# Side chains at the interface of a minibinder and FlbT

The target is the flagellar biosynthesis repressor FlbT from Azospirillaceae, or possibly one domain of it. The site is a mostly helical surface, with hydrophobic side chains among charged ones and loops at its borders.

Target sequence: MTDTIELIALPLEPGGTVIMKGVPIHMREDGKIMVPRDTPTLTREQLILDENEADTATKRIYYTLQLMTLNEASASAYHAKLISLLDDRAEATELQPVLRSLAIISELSRKGDYMMALDVCRHLIQFDDALVREFPAA

Starting minibinder, 91 residues: EEESEEEIEEEVEEALEQALELADEHGVSSQAVIIAFVKFLMVVNRYERAEARGEGPSGSMLRSLPRARRLLRRRRFFRRDGRLVAERVDR

Predicted starting complex, target first:
Amino acid sequence: MTDTIELIALPLEPGGTVIMKGVPIHMREDGKIMVPRDTPTLTREQLILDENEADTATKRIYYTLQLMTLNEASASAYHAKLISLLDDRAEATELQPVLRSLAIISELSRKGDYMMALDVCRHLIQFDDALVREFPAA
Amino acid sequence: EEESEEEIEEEVEEALEQALELADEHGVSSQAVIIAFVKFLMVVNRYERAEARGEGPSGSMLRSLPRARRLLRRRRFFRRDGRLVAERVDR
């Protein structure tokens, strides 16, 4: 099975609504897409669209979690890879807050809370990026 | 609403103490990096508190992080007796 995502067009017009997996998705007349408050979503700036853009261990964890949000088959297919990536990242650090965050990501993923796991992972990416800025030549 | 200024400040102080310890261990003195450490630690600490209360994690973990950054900008970072400390600019 490939990791390529097949896409379809939603039958959604300005002023219209479709319901997908119990979530109403509404398009305003100006073309803006609306969902209920607190609907779990990933925005464009929260996505890693190309695996080659996941150029750090933590970004590879994030990309794998993204794939696991697609459906149960993807979650099952990538579970072992996720655990391996988490283990690799944990072995590369002695920082207790990082180790705690990796354990949290693992627990959330085991419970199927991939959106919350992505949230924790996003903050770990920001932490990693801050360290790189401080020591760019090291 | 849910986060009073005092509650956020206490949370920031806890995370800042942890962040300064990490910064010392890694030879970091950049204010921008220390602020990033504080934000990350606040998320981790919030998850741990929710778990200790038997509660699931929620979107509240992200609330008031911009306010925390503003509070931290009001601090001066320097070394005292070989340790990194932070003091309020407005005494």
């Amino acid at each position: 099975m490939t990791d390529t995502i097949e896409l379809i067009a939603l039958p959604l017009e300005p002023g219209g609504t479709v319901i997908m997996k119990g979530v109403p998705i509404h398009m305003r007349e100006d073309g803006k897409i609306m969902v209920p408050r607190d609907t779990p979503t990933l925005t464009r700036e929260q996505l890693i669209l190309d695996e080659n853009e996941a150029d750090t261990a933590t970004k590879r964890i994030y990309y794998t979690l993204q794939l696991m949000t697609l459906n149960e088959a993807s979650a099952s297919a990538y579970h072992a890879k996720l655990i391996s990536l988490l283990d690799d990242r944990a072995e590369a650090t002695e920082l207790q807050p990082v180790l705690r965050s990796l354990a949290i990501i693992s627990e959330l993923s085991r419970k199927g809370d991939y959106m919350m796991a992505l949230d924790v992972c996003r903050h770990l990416i920001q932490f990693d990026d801050a360290l790189v800025r401080e020591f760019p030549a090291a | 609403e849910e986060e009073s200024e005092e509650e956020i400040e206490e949370e920031v102080e806890e995370a800042l103490e942890q962040a300064l310890e990490l910064a010392d261990e890694h030879g970091v003195s950049s204010q921008a990096v220390i602020i990033a450490f504080v934000k990350f630690l606040m998320v981790v600490n919030r998850y741990e508190r929710a778990e200790a209360r038997g509660e699931g994690p929620s979107g509240s973990m992200l609330r008031s992080l911009p306010r925390a950054r503003r509070l931290l900008r009001r601090r001066r970072f320097f070394r005292r007796d070989g340790r990194l400390v932070a003091e309020r600019v407005d005494r």

Every structure and outcome here is a computed prediction, untested by experiment. Each mutant is compared with the parent, the best design so far. Mutations are always in the binder, and the residues they contact belong to the target.

## 1. S30->K and Y47->F

Loop residue S30 hydrogen-bonds to target E134, and Y47 in helix 2 rests against target I104 and L108. What do S30->K and Y47->F do?

They bring a large predicted loss, with no reliable placement of the binder. Each mutation removes a hydroxyl, but the pair cannot show whether either hydroxyl matters.

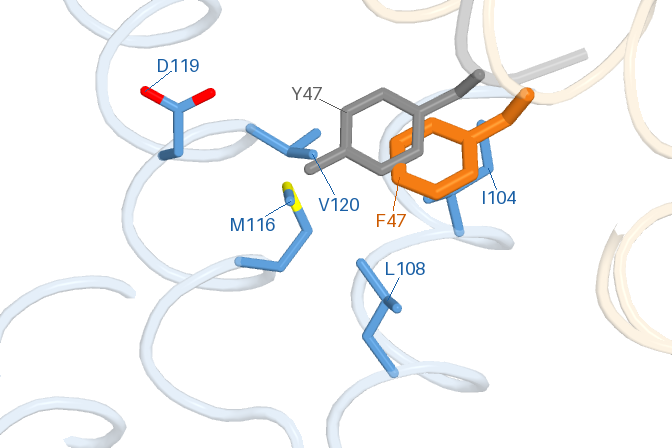
Y47->F is shown near target I104, L108 and M116, with the old side chain gray, the new one orange and target residues blue. Here and below, any dashes link polar atoms that lie close in one sampled model; the text goes by what most predictions agree on, which may be fewer bonds.

## 2. F37->W and E51->R

In helix 2, F37 touches target F127 and L131, while E51 lies near the like charge of target E107. How do F37->W and E51->R fare?

The prediction is essentially unchanged, and the parent stays. W37 keeps both contacts and R51 forms a salt bridge with E107. The contacts do not explain why relieving the repulsion brings no net benefit.

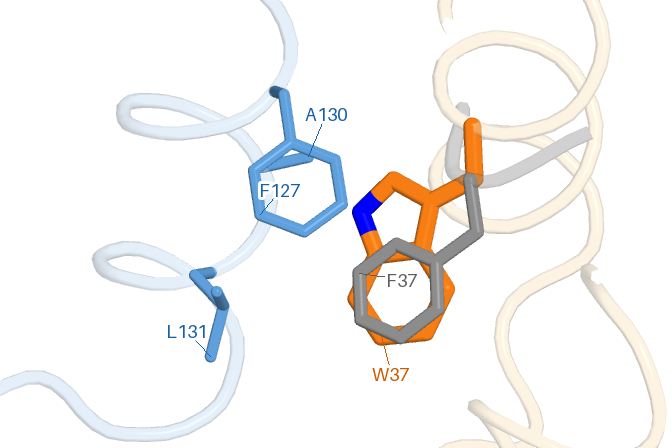
F37->W is shown with target F127, A130 and L131.

## 3. F40->A and E48->I

Also in helix 2, F40 sits among target P97, S101, H123, L124 and F127, and E48 makes a salt bridge with target R100. What follows from F40->A and E48->I?

The predicted loss is large, and the complex becomes uncertain. Alanine cannot fill the ring's space and isoleucine cannot pair with a charge, so either could be responsible.

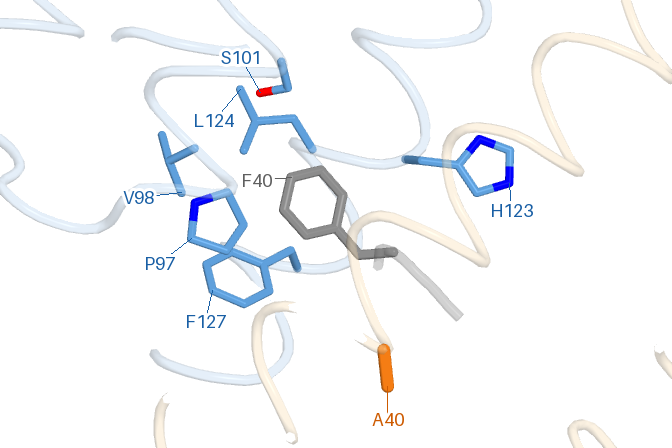
F40->A is laid onto the parent's pose among target P97, S101, H123, L124 and F127.

## 4. K39->L and F40->Y

K39 in helix 2 only grazes target Q126, while F40 fills the pocket between target P97 and F127. What comes of K39->L and F40->Y?

A large predicted loss results, leaving no dependable binding mode. The added hydroxyl may be awkward in a largely nonpolar pocket, though K39->L could contribute.

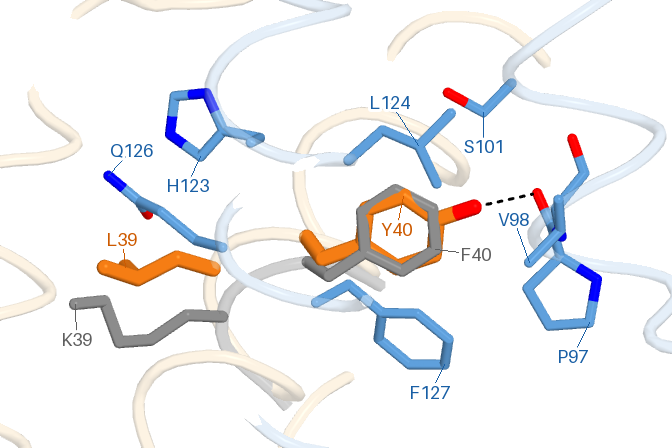
F40->Y and K39->L appear beside target P97, S101, H123, Q126 and F127.

## 5. F40->Y and E51->R

With F40 in that pocket and E51 facing target E107, what happens when F40->Y is paired with E51->R?

This is another large predicted loss without a trustworthy pose. Since E51->R is tolerated in mutant 2, suspicion falls on the tyrosine.

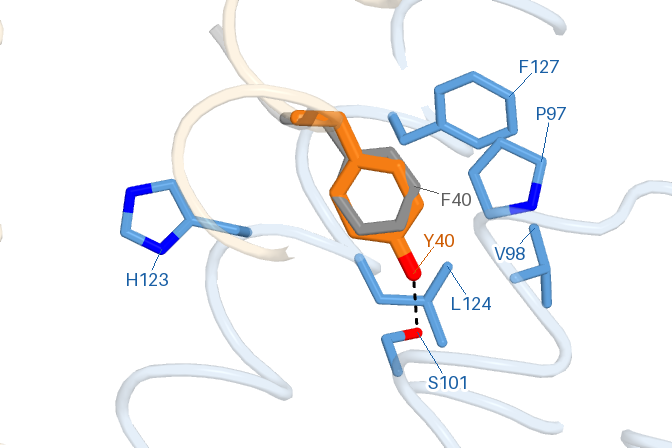
F40->Y is drawn among target P97, V98, S101, H123, L124 and F127.

## 6. S30->H and Y47->W

S30 bonds to target E134, and Y47 covers target I104 and L108. What is the effect of S30->H and Y47->W?

The mutant shows a large predicted loss and cannot be placed with confidence. Both side chains grow, so crowding is possible, but no contacts are available to confirm it.

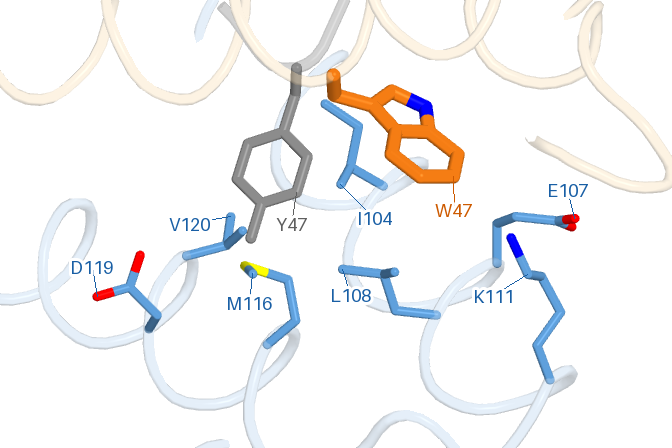
Y47->W is shown near target I104, E107, L108, M116 and V120.

## 7. F40->Y and L62->Y

L62 in helix 3 touches target D119 and H123, the latter shared with F40. Where do F40->Y and L62->Y lead?

They lead to a large predicted loss and an unsettled complex. F40->Y has now accompanied three such losses with different partners, suggesting that this parent accommodates it poorly.

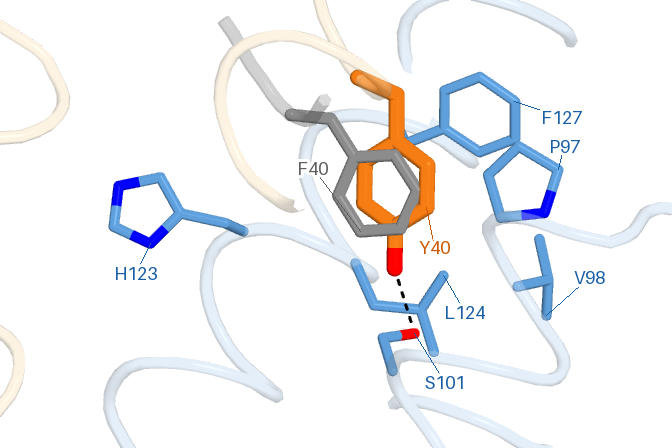
Target P97, S101, H123, L124 and F127 surround F40->Y.

## 8. S30->Q and V43->H

S30 hydrogen-bonds to target E134, and V43 in helix 2 leans on target H123. How does the design respond to S30->Q and V43->H?

Again the predicted loss is large, with no reliable pose. Histidine may be too bulky or polar for the valine's place, or glutamine may fail to reproduce the serine's bond.

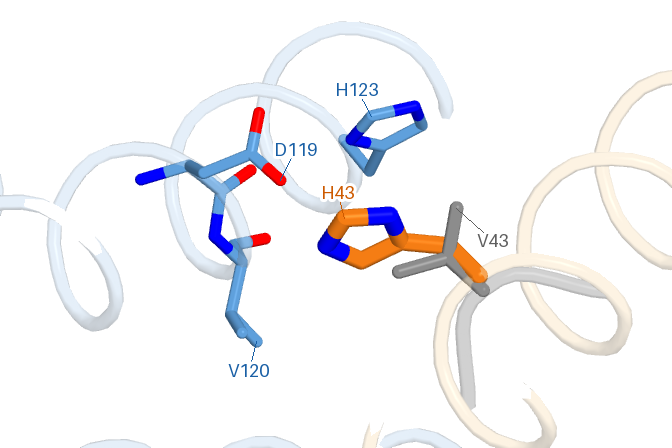
V43->H is shown with target D119, V120 and H123.

## 9. H26->L and E51->K

H26 in helix 1 touches target L95, and E51 sits close to the acidic target E107. What do H26->L and E51->K bring?

They bring a predicted gain, and this mutant becomes the parent. L26 keeps the L95 contact, now between two hydrophobic side chains, and K51 forms a salt bridge with E107. Both plausibly help, although a similar bridge gives no net gain in mutant 2.

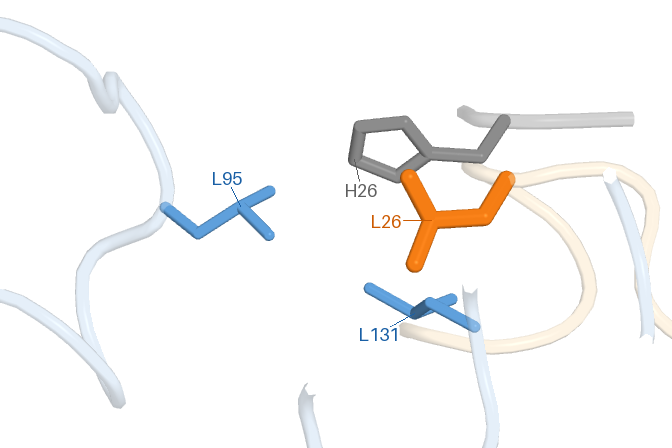
H26->L appears beside target L95 and L131.

## 10. F40->Y and K51->M

In the new parent, F40 occupies the same pocket and K51 pairs with target E107. How do F40->Y and K51->M compare?

The result is about level, so neither is kept. Y40 retains the pocket contacts and hydrogen-bonds to target S101 and the backbone of P97. M51 gives up the salt bridge but lies against target I104 and E107. Tyrosine can therefore fit, perhaps because this parent is more forgiving.

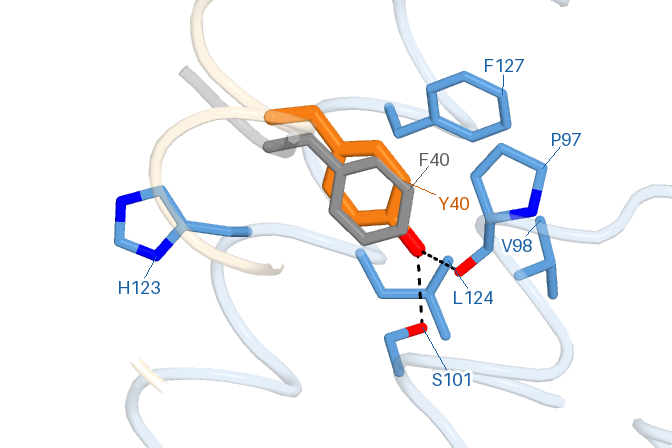
F40->Y is shown with target P97, S101, H123, L124 and F127.

## 11. V33->S and K39->M

V33 in helix 2 contacts target A130 and E134, while K39 brushes target H123 and Q126. What results from V33->S and K39->M?

A predicted gain carries both into the parent. S33 hydrogen-bonds to E134, whereas M39 hardly reaches H123. A small hydrogen-bond donor suits a carboxylate neighbour, making serine the likelier contributor, though it is not tested alone.

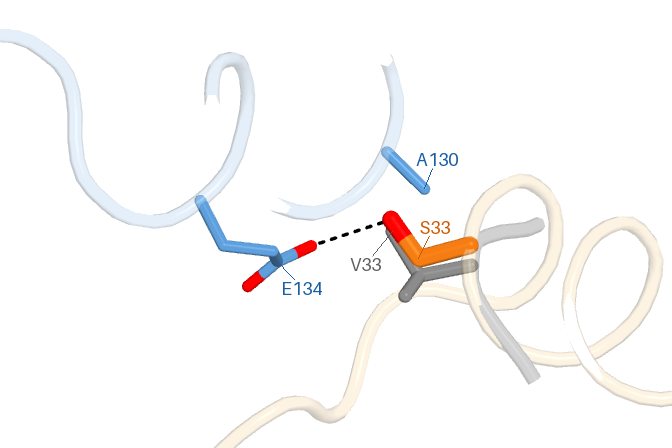
V33->S is drawn next to target A130 and E134.

## 12. E2->Q and F37->S

Loop residue E2 has no lasting target contact, while F37 meets target F127, A130 and L131. What happens with E2->Q and F37->S?

Little changes in the prediction, and the parent is retained. Q2 stays out of the interface and S37 touches only F127. The ring appears dispensable here, although a new hydrogen bond from binder N45 to target R100 may compensate.

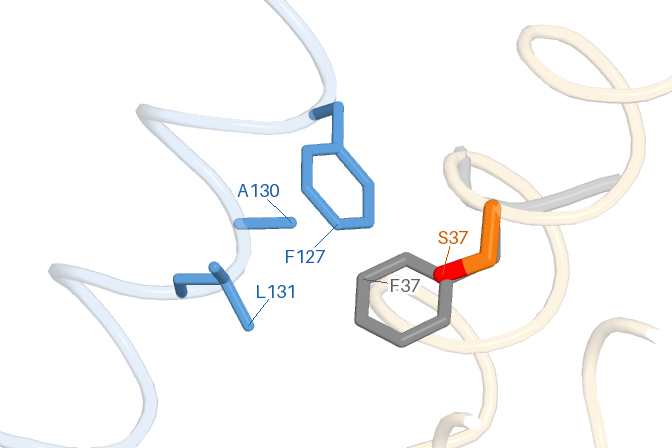
F37->S is shown against target F127, A130 and L131.

## 13. L22->S and L62->F

L22 in helix 1 touches target F127, and L62 now touches target M116 and D119. What do L22->S and L62->F do?

The pair gives a predicted loss. S22 loses steady contact with the target, while F62 adds target V120 and H123. Losing the leucine's hydrophobic packing may outweigh those additions, or the larger ring may fit poorly.

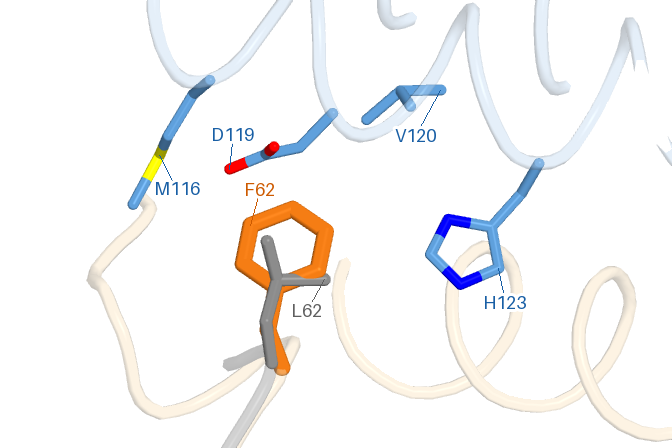
L62->F appears with target M116, D119, V120 and H123.

## 14. K51->R and R69->T

K51 bridges to target E107, and R69 in helix 3 scarcely reaches target Q126. How do K51->R and R69->T fare?

There is no clear predicted gain or loss, and the parent stands. R51 preserves the bridge and T69 makes no steady contact, consistent with a conservative swap and a peripheral one.

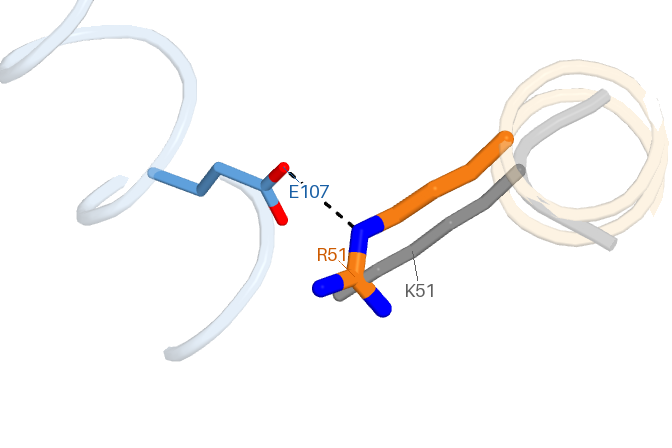
K51->R is shown beside target E107.

## 15. G56->E and G59->W

Loop residue G56 has no regular target partner, and G59 in helix 3 just grazes target M116. What follows from G56->E and G59->W?

The outcome is a predicted gain, and both are carried forward. E56 forms a salt bridge with target K111, while W59 spreads across target D38, T39, P40, M115, M116 and D119. The broad indole probably buries surface that glycine leaves open, but the charge pair may share the credit.

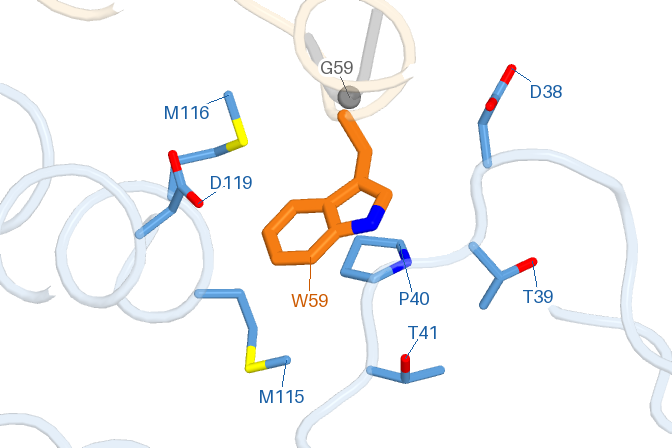
G59->W is drawn among target D38, T39, P40, M115, M116 and D119.

## 16. F37->E and V44->M

Along helix 2, F37 contacts target F127, A130 and L131, and V44 contacts target R100 and S101. What comes of F37->E and V44->M?

The predicted loss is large, with no credible pose. Tryptophan and serine are both tolerated at position 37, so a charge against this hydrophobic patch is a likelier problem than size. The longer methionine could also crowd the interface.

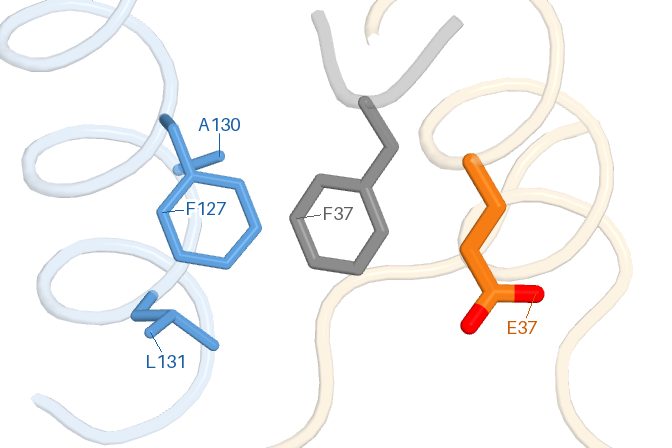
F37->E is laid onto the parent's pose beside target F127, A130 and L131.

## 17. K51->F and P57->V

K51 pairs with target E107, while loop residue P57 lightly touches target L108, D113 and M116. What is the effect of K51->F and P57->V?

The prediction holds roughly steady, and neither is adopted. F51 lies against target I104, E107 and L108, and V57 against M116. This packing may offset the lost salt bridges of binder K51 and E56.

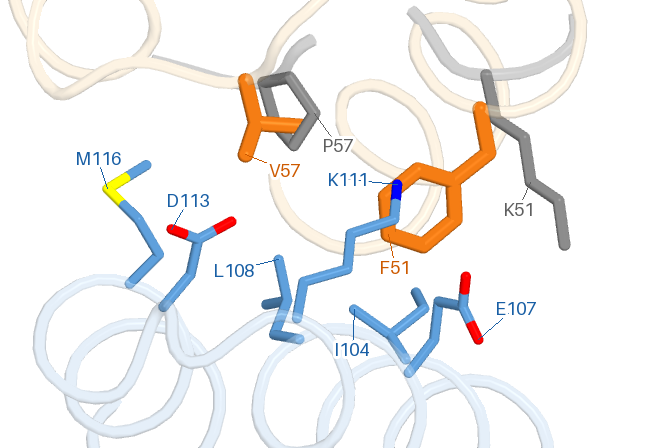
K51->F and P57->V are shown with target I104, E107, L108, K111 and M116.

## 18. S30->R and N45->Q

S30 hydrogen-bonds to target E134 through both backbone and side chain, while N45 in helix 2 has no consistent contact. Where do S30->R and N45->Q lead?

The prediction is much the same, so the parent remains. R30 keeps the backbone bond and forms a salt bridge with E134, perhaps offset by the nearby positive charge of target R133. Q45 stays unengaged. Position 30 thus need not be serine, at least in this parent.

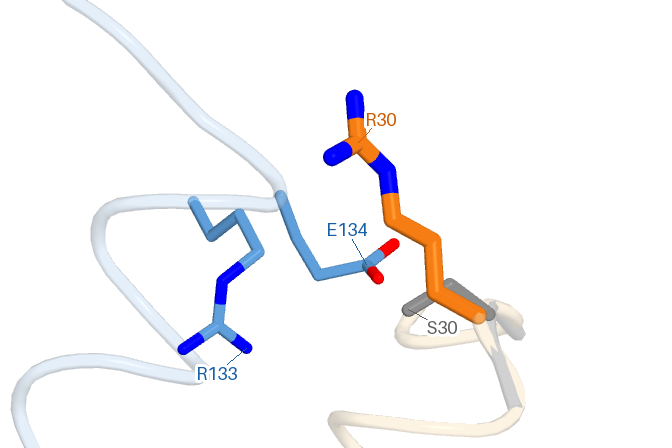
S30->R appears beside target R133 and E134.

## 19. S33->Y and Y47->I

S33 hydrogen-bonds to target E134, and Y47 now spans target I104, L108, M116 and V120. How do S33->Y and Y47->I compare?

A predicted loss leaves the parent in place. Y33 touches target A130, R133 and E134 without the hydrogen bond, and I47 reaches only I104. Binder S30 also loses a bond to E134, and binder K51 its bridge to target E107. Reduced packing and disrupted polar contacts may both contribute.

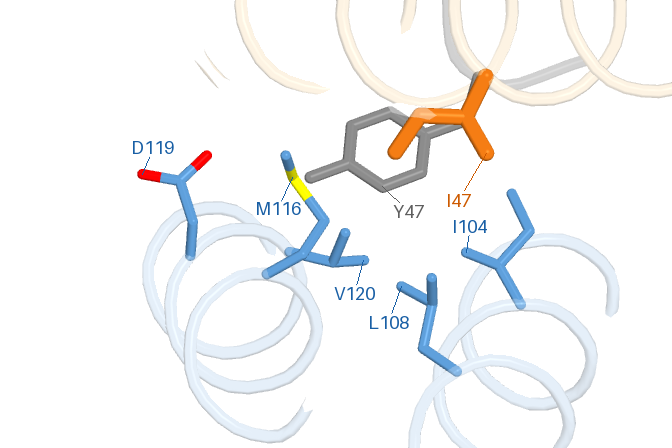
Y47->I is shown with target I104, L108, M116, D119 and V120.

## What FlbT wants from a binder

The best design is mutant 15, a large predicted gain over the start, with a confidently modelled interface. It carries H26->L, V33->S, K39->M, E51->K, G56->E and G59->W.

Final sequence: EEESEEEIEEEVEEALEQALELADELGVSSQASIIAFVMFLMVVNRYERAKARGEEPSWSMLRSLPRARRLLRRRRFFRRDGRLVAERVDR

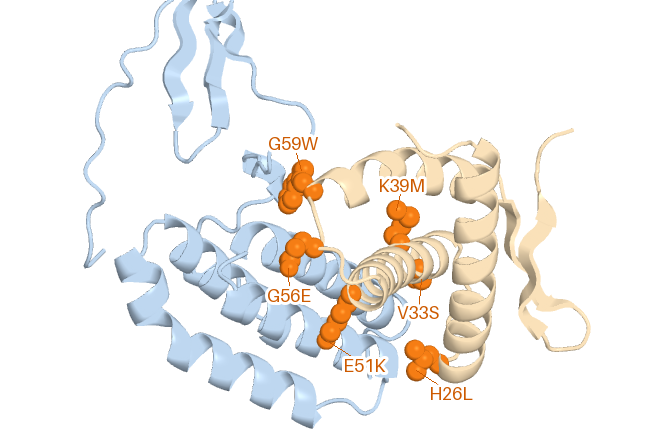
The whole final complex shows the target in pale blue and the binder in pale orange, with side chains that differ from the start as orange spheres.

Because the mutations come in pairs, preferences at single positions are inferences. The predictions favor a hydrophobic centre on binder helix 2: phenylalanine at 40 in the pocket between target P97 and F127, compact valines at 43 and 44, and tyrosine at 47 across target I104 and L108. Binder leucines at 22 and 26 extend this surface on one side, and tryptophan at 59 extends it toward target P40 and M115 on the other.

Around that centre they favor complementary polar groups. Binder S30 and S33 bond to target E134, while binder E48, K51 and E56 pair with target R100, E107 and K111 respectively. Position 51 also tolerates arginine, methionine or phenylalanine, and position 37 accepts both large and small uncharged side chains.

The predicted losses argue against shrinking binder F40, replacing Y47, enlarging V43 or V44, making L22 polar, or putting an acid at 37. Tyrosine at 40 is a risk, tolerated in one setting and part of a predicted gain in none.